# Side-chain swaps in a nanobody against a MarR family regulator

The surface that the nanobody covers is largely helical, mixing small nonpolar side chains with charged ones, and it continues into an acidic loop near the C-terminus. It belongs to a DNA-binding MarR family transcriptional regulator from Actinomycetes. All structures and binding outcomes described here come from computation, not measurement.

Target sequence: MQDDPAAGPAAELSVLLGPLRRKVLRRSRELAGLPDLPEAQVELLRLLAERGPLTPSQLAATLRLARSTISNLLRTTGAAGLTERAPGGGDLRVVSVSATAAALTLLARYDRASATTVASAAARLSAEERASLPALVAVVGRLLEVLDAEDGSRGEDDRAPGPMSDLGRRTR

Starting nanobody sequence: QLQLVESGGGLVQAGGSMRLSCAASGAIYGKAMGWHRQAPGKQRELVAAIFAVVPYYDDSVKGRFTISRDNTKNTVYLQMNSLKVEDTAVYYCARSKWFYSDPRYWGQGTQVTVSS

The two are predicted to dock like this:
């Protein structure tokens, strides 16, 4: 085996992630008749749904976008009823933004369409290929955990770790 | 600090139904939510989980239990139908970042007792 980290199955996987994501997204939008929202809007909505309410400065830092871009995204998504100012905590000088119920409903439609798209494609695989999916999903899940650990000093799940469990170890 | 609070447990006769709720103090969107149970003298086991819209069920409860979530209320539900005595356990709500991740947050548990 070559010791080059840019070679082998891990490197091959890395170059497949983009095309796979794009094909799934395109098919999902077609199947479910979903709006063709710009990627930046979808990313904003997912971040707010996961971690909101957030200030425009926090959004800009997290998404690595200019503040003017964040302001335009908030104006556009606000006009569409997908974002709103969070009700105040007490400091009226600080404006936070939340995803609305309409945004959460829209994101659920995207998630359902994505799951359907991938399931339909997987049904067309060979039986042997389908039998490999559980192992593939487990490995991808482990990769996500490893990548999260590398970011762990800033992850929201690092704020208040609870008792340990084996949710990820089904059928023990 | 994220808190998970279960409710809805209690005593029920075999064949009956019960609905558990798990209220989270923060957002559950984008996280894997699950229900585990632990019967006396047994290991805690996964009963059902949901990531986005994709549910999982242990074979022992498939067809009888339904997991669901309401992201606007940050709440996860477990509808339990056709209950059996062997479903008797303490039921725990859990949250993970990803579907196959170990849970980072647990509730205190709610007792479900199924009598014959």
């Amino acid at each position: 085996m070559q010791d080059d980290p840019a070679a082998g199955p891990a490197a091959e996987l890395s170059v497949l992630l983009g095309p796979l994501r794009r094909k799934v997204l395109r098919r999902s939008r077609e199947l479910a008749g979903l709006p063709d929202l710009p990627e930046a809007q979808v990313e904003l909505l997912r971040l707010l749904a996961e971690r909101g309410p957030l200030t425009p400065s926090q959004l800009a830092a997290t998404l690595r976008l200019a503040r003017s871009t964040i302001s335009n995204l908030l104006r556009t998504t606000g006009a569409a009823g997908l974002t709103e100012r969070a009700p105040g905590g007490g400091d009226l000088r600080v404006v936070s933004v939340s995803a609305t119920a309409a945004a959460l409903t829209l994101l659920a439609r995207y998630d359902r369409a994505s799951a359907t798209t991938v399931a339909s494609a997987a049904a067309r695989l060979s039986a042997e290929e389908r039998a490999s999916l559980p192992a593939l999903v487990a490995v991808v899940g482990r990769l996500l955990e490893v990548l999260d650990a590398e970011d762990g000093s800033r992850g929201e799940d690092d704020r208040a770790p609870g008792p340990m469990s084996d949710l990820g170890r089904r059928t023990r | 600090q994220l808190q998970l609070v279960e409710s809805g447990g209690g005593l029920v006769q075999a064949g009956g139904s019960m609905r558990l709720s798990c209220a989270a103090s923060g957002a559950i969107y984008g996280k894997a939510m699950g229900w585990h149970r632990q019967a006396p003298g047994k290991q805690r086991e996964l009963v059902a989980a949901i990531f986005a819209v994709v549910p999982y069920y242990d074979d022992s409860v498939k067809g009888r239990f339904t997991i669901s979530r309401d992201n606007t209320k940050n709440t996860v539900y477990l509808q339990m139908n056709s209950l059996k005595v062997e479903d008797t356990a303490v039921y725990y709500c859990a949250r993970s970042k990803w579907f196959y991740s170990d849970p980072r947050y647990w509730g205190q548990g709610t007792q479900v007792t199924v009598s014959s």

Residues are numbered sequentially along each chain, without an antibody numbering scheme.

1. Against the target, the Y100D form is predicted to perform on a par with the starting sequence, which remains the working design. In CDR3, Y100 rests against target V137, A138 and R170, whereas aspartate keeps only R170. Binder F99 gains contact with V137, which may offset the loss.

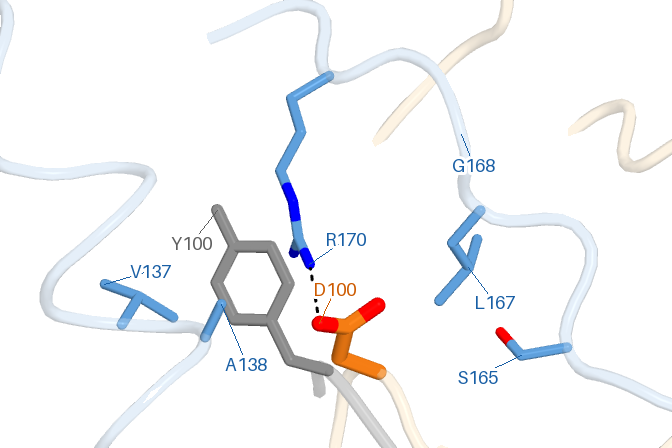
Y100D near target V137, A138 and R170, with the old side chain in gray, the new one in orange and target residues in blue. Each close-up shows one of several predicted models, with close polar atoms joined by dashes; a bond that most other predictions lack is treated as absent in the text.

2. The Y100G variant is judged about equivalent to the working design in predicted binding and is set aside. Glycine makes no lasting contact with the target, and the nanobody shifts. In this background, the tyrosine ring appears dispensable.

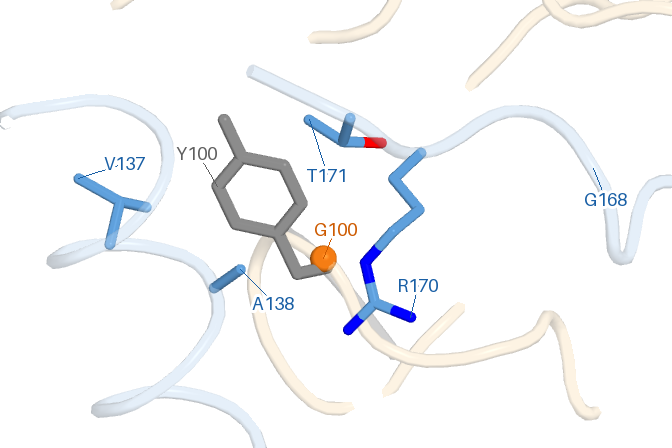
Y100G beside target V137, A138 and R170.

3. With Y105H in place, the candidate is expected to bind about as well as the working design. The CDR3 tyrosine hydrogen-bonds to the backbone of target E156 and lies against D157. Histidine bonds to D157 instead, as the pose changes and binder Y100 leaves target R170. One polar link to the acidic loop seems to replace another, and Y105 stays.

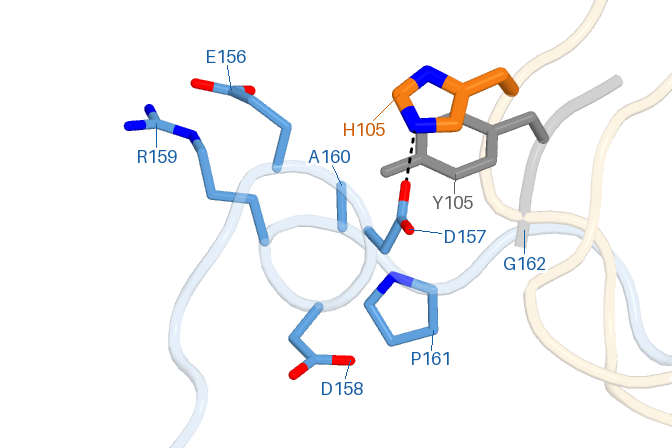
Y105H along the target loop from E156 to G162.

4. The A49Q form is predicted to outperform the working design and takes its place. Neither alanine nor glutamine at this CDR2 position contacts the target consistently. The nanobody repositions, however, bringing its V53 against target A108, so the benefit is probably indirect.

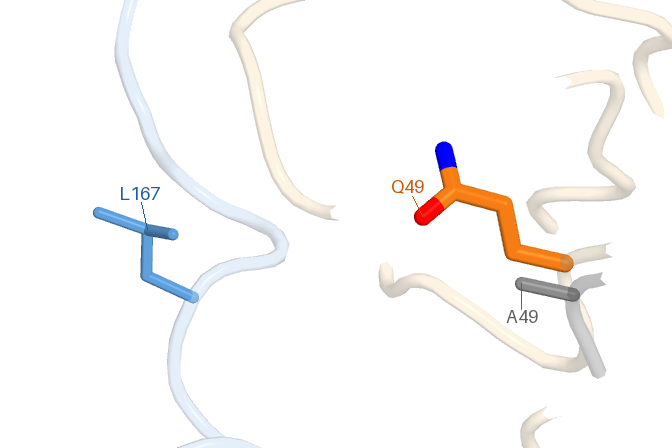
The binder swap A49Q, with target L167.

5. For the D102P variant, computed binding is roughly unchanged, and the swap is not kept. Aspartate and proline alike only graze target E145. Although the pose moves, this CDR3 position seems to contribute little directly.

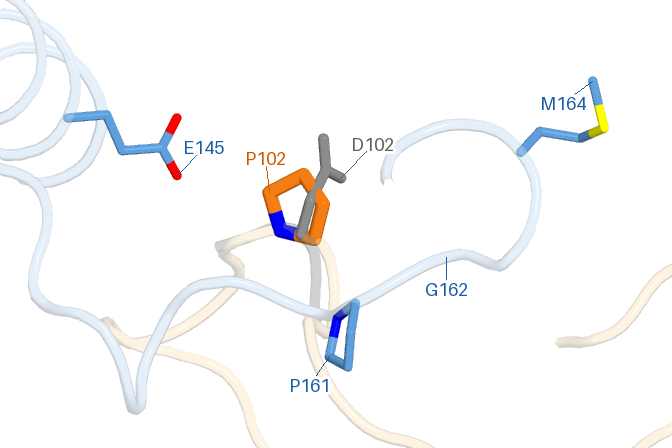
D102P near target E145, P161 and M164.

6. With W98Y in place, the nanobody is expected to bind better, and the swap joins the working design. In CDR3, tryptophan lies against target L144, E145 and D148 and hydrogen-bonds to D148. Tyrosine preserves that bond while settling against G141, L144 and E145. As the pose adjusts, binder Y29 gains packing with target R46, and binder K97 loses packing with target D148. The smaller ring may fit more closely where glycine leaves the helix exposed.

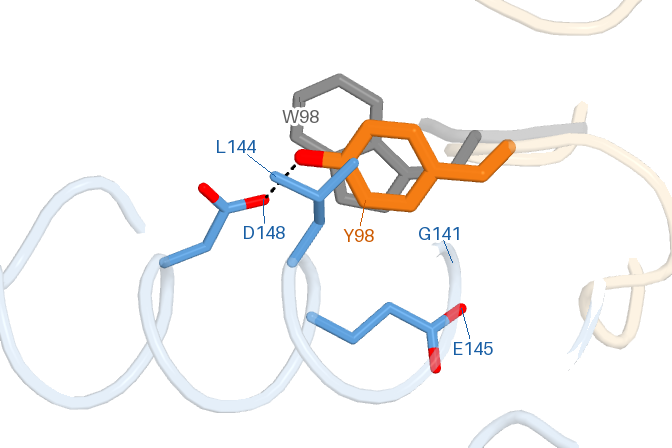
W98Y with target G141, L144, E145 and D148.

7. The A52S form performs better than the working design in the prediction and is carried forward. Alanine in CDR2 already touches target D111, and serine adds a hydrogen bond while keeping that contact. A small hydroxyl donor plausibly suits the carboxylate because it demands little extra room.

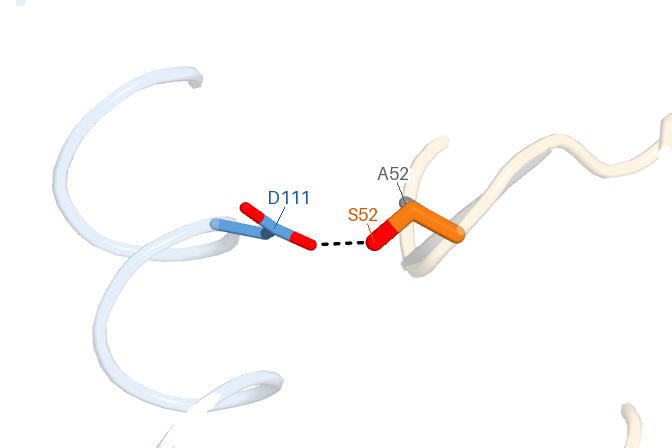
A52S beside target D111.

8. The Y56R variant is judged comparable to the working design in modelled binding and is not adopted. Neither side chain at this CDR2 position holds a contact with the target in the current background. Binder framework residue T72 gains contact with target A101, with no evident benefit.

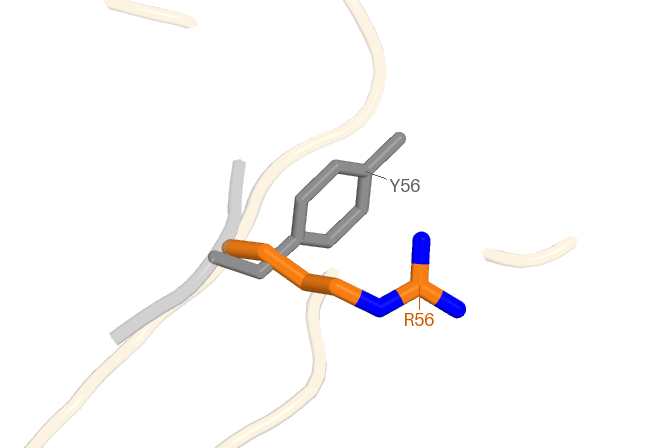
Y56R, with no target residue near enough to be drawn.

9. With Y98F in place, the candidate is expected to bind less well, so tyrosine stays. Phenylalanine still lies against target G141, L144 and E145 but cannot hydrogen-bond to D148, and binder F99 loses target V137. Since the side chains differ only by a hydroxyl, the bond to D148 probably matters.

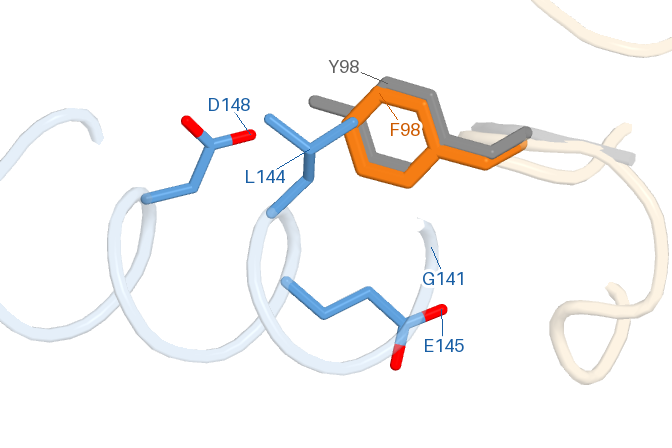
Y98F with target G141, L144, E145 and D148.

10. Against the target, the V53Y form is predicted to perform far worse than the working design. The CDR2 valine nestles among target A108, D111 and R112, while tyrosine keeps A108 and R112 but loses D111. The long aromatic side chain may be too bulky to sit as closely on this helix, and valine is retained.

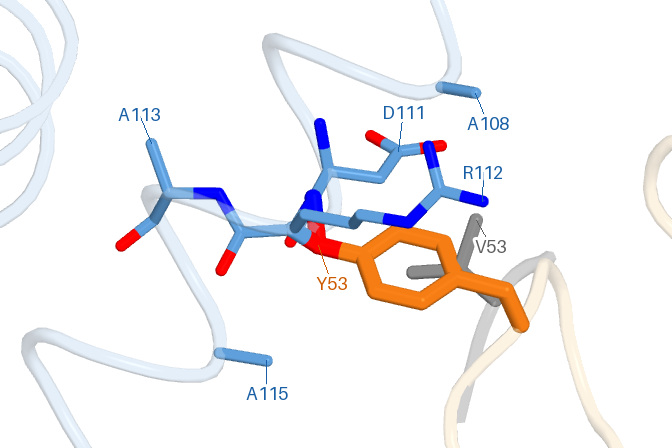
V53Y near target A108, D111, R112 and A115.

11. The Y100L variant is judged far worse in predicted binding and is discarded. Tyrosine covers target V137 and A138, whereas leucine merely brushes V137, and binder Y98 loses target G141. Lost packing alone cannot explain the result, because aspartate and glycine are tolerated here in the starting sequence. The ring may matter more in the current background, or leucine may impose a penalty of its own.

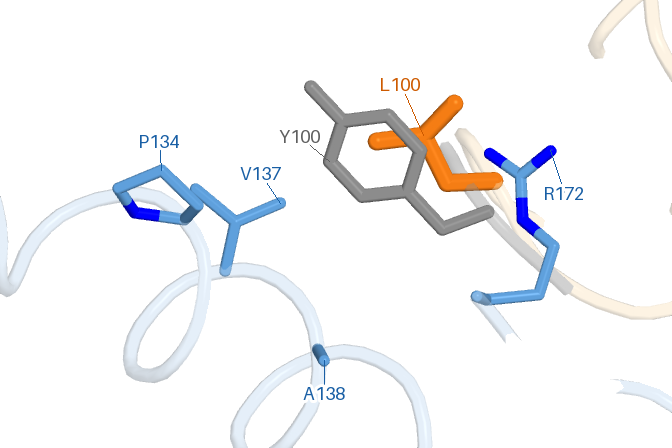
Y100L near target P134, V137 and A138.

12. With the reversion Q49A in place, the nanobody is expected to bind worse, so glutamine remains. Again, neither residue engages the target steadily. The pose shifts, separating binder Y98 from target G141 and binder F99 from target V137, which suggests that glutamine helps position the loops that make contact.

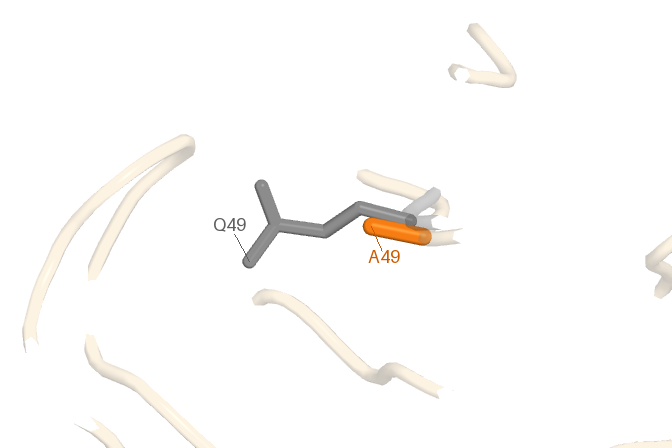
Q49A, with no target residue close enough to appear.

13. The K31V form is predicted to perform about level with the working design and is not kept. In CDR1, lysine forms salt bridges with target E50 and D157, while valine only skims E50. In the altered pose, binder Y29 loses its hydrogen bond to target R46 and its packing with E50, and binder R95 loses its salt bridge to target D157. Binder A27 may compensate, since it now meets target A49 and G52 and forms a backbone hydrogen bond with the latter.

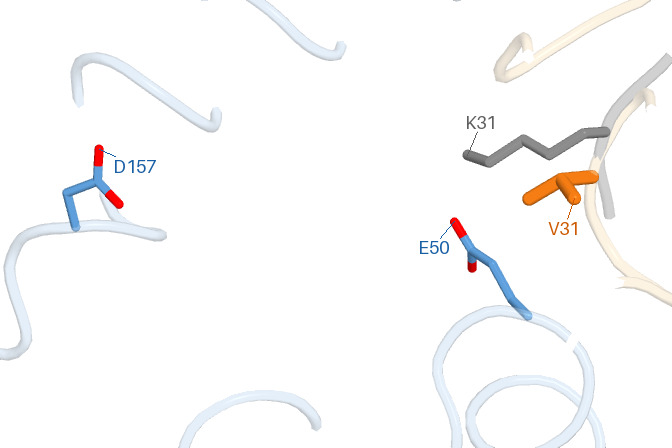
K31V with target E50 and D157.

14. For the K31R variant, computed binding is judged about equivalent, and lysine stays. Despite a shift in pose, arginine reproduces the salt bridges to target E50 and D157 and the packing against D157. Either positive side chain seems to suit these carboxylates.

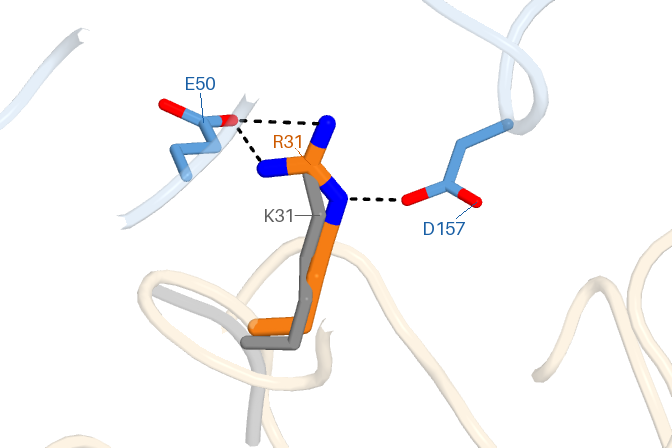
K31R with target E50 and D157.

15. With V53A in place, the candidate is expected to bind far worse and is dropped. Alanine retains target R112 but no longer reaches A108 or D111. The nanobody moves, and its Y98, F99 and Y100 lose target G141, V137 and A138, respectively, although its T72 meets target A101 and L104. Taken with V53Y, this suggests a site that needs an intermediate size.

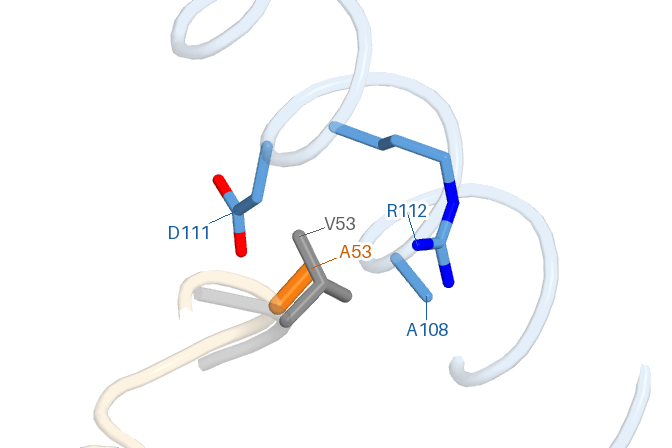
V53A beside target A108, D111 and R112.

16. The Y98G form is predicted to perform far worse than the working design, which stands. Glycine gives up the packing against target G141, L144 and E145 and the hydrogen bond to D148. As the pose changes, binder K97 loses its salt bridge to target D148, binder F99 leaves target V137, and binder R104 loses its bond to the target D157 backbone. New contacts from binder Y56 to target T171, and from binder T72 to target A101 and L104, do not make up the difference. The ring probably anchors the surrounding CDR3 loop.

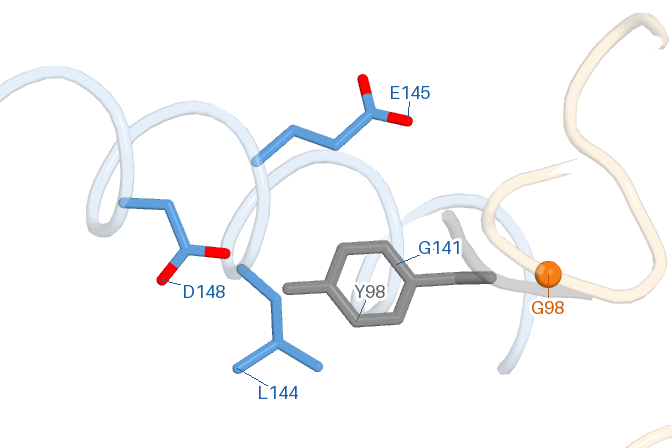
Y98G with target G141, L144, E145 and D148.

The best design overall carries A49Q, A52S and W98Y. It is predicted to bind far better than the starting nanobody, and its interface is modelled with confidence.

Final nanobody sequence: QLQLVESGGGLVQAGGSMRLSCAASGAIYGKAMGWHRQAPGKQRELVAQIFSVVPYYDDSVKGRFTISRDNTKNTVYLQMNSLKVEDTAVYYCARSKYFYSDPRYWGQGTQVTVSS

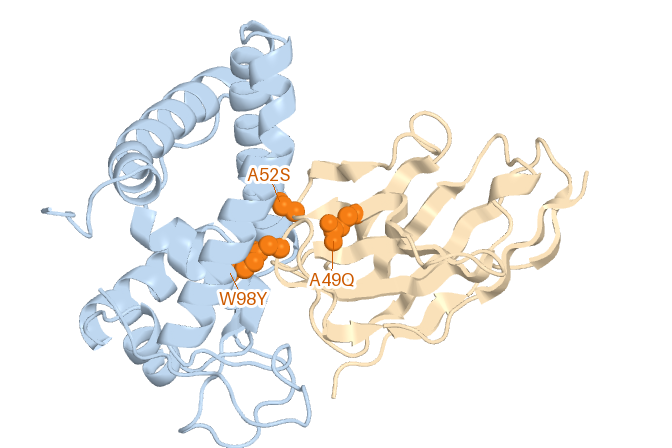
The whole final complex, with the target in pale blue, the binder in pale orange and the side chains that differ from the start as orange spheres.

The predictions favor a binder that fits closely against the target helices bearing D111 and D148. On the first, they favor a small hydrogen-bond donor, serine, at binder position 52 and a medium-sized nonpolar residue, valine, at 53. On the second, they favor tyrosine at binder position 98, with its ring against target G141, L144 and E145 and its hydroxyl bonded to D148. Binder F99 and Y100 extend this aromatic cover toward target V137 and A138, while binder Q49 appears to help indirectly.

Around these sites, binder Y29 meets target R46, A49 and E50, and binder S101 bonds to target E145. The binder's K31, R95, K97, R104 and Y105 face the acidic surface in and around the target loop, although positions 31 and 105 tolerate the alternatives tried. The predictions argue most strongly against alanine or tyrosine at binder position 53, glycine at 98 and leucine at 100, and also against removing the Y98 hydroxyl or returning Q49 to alanine.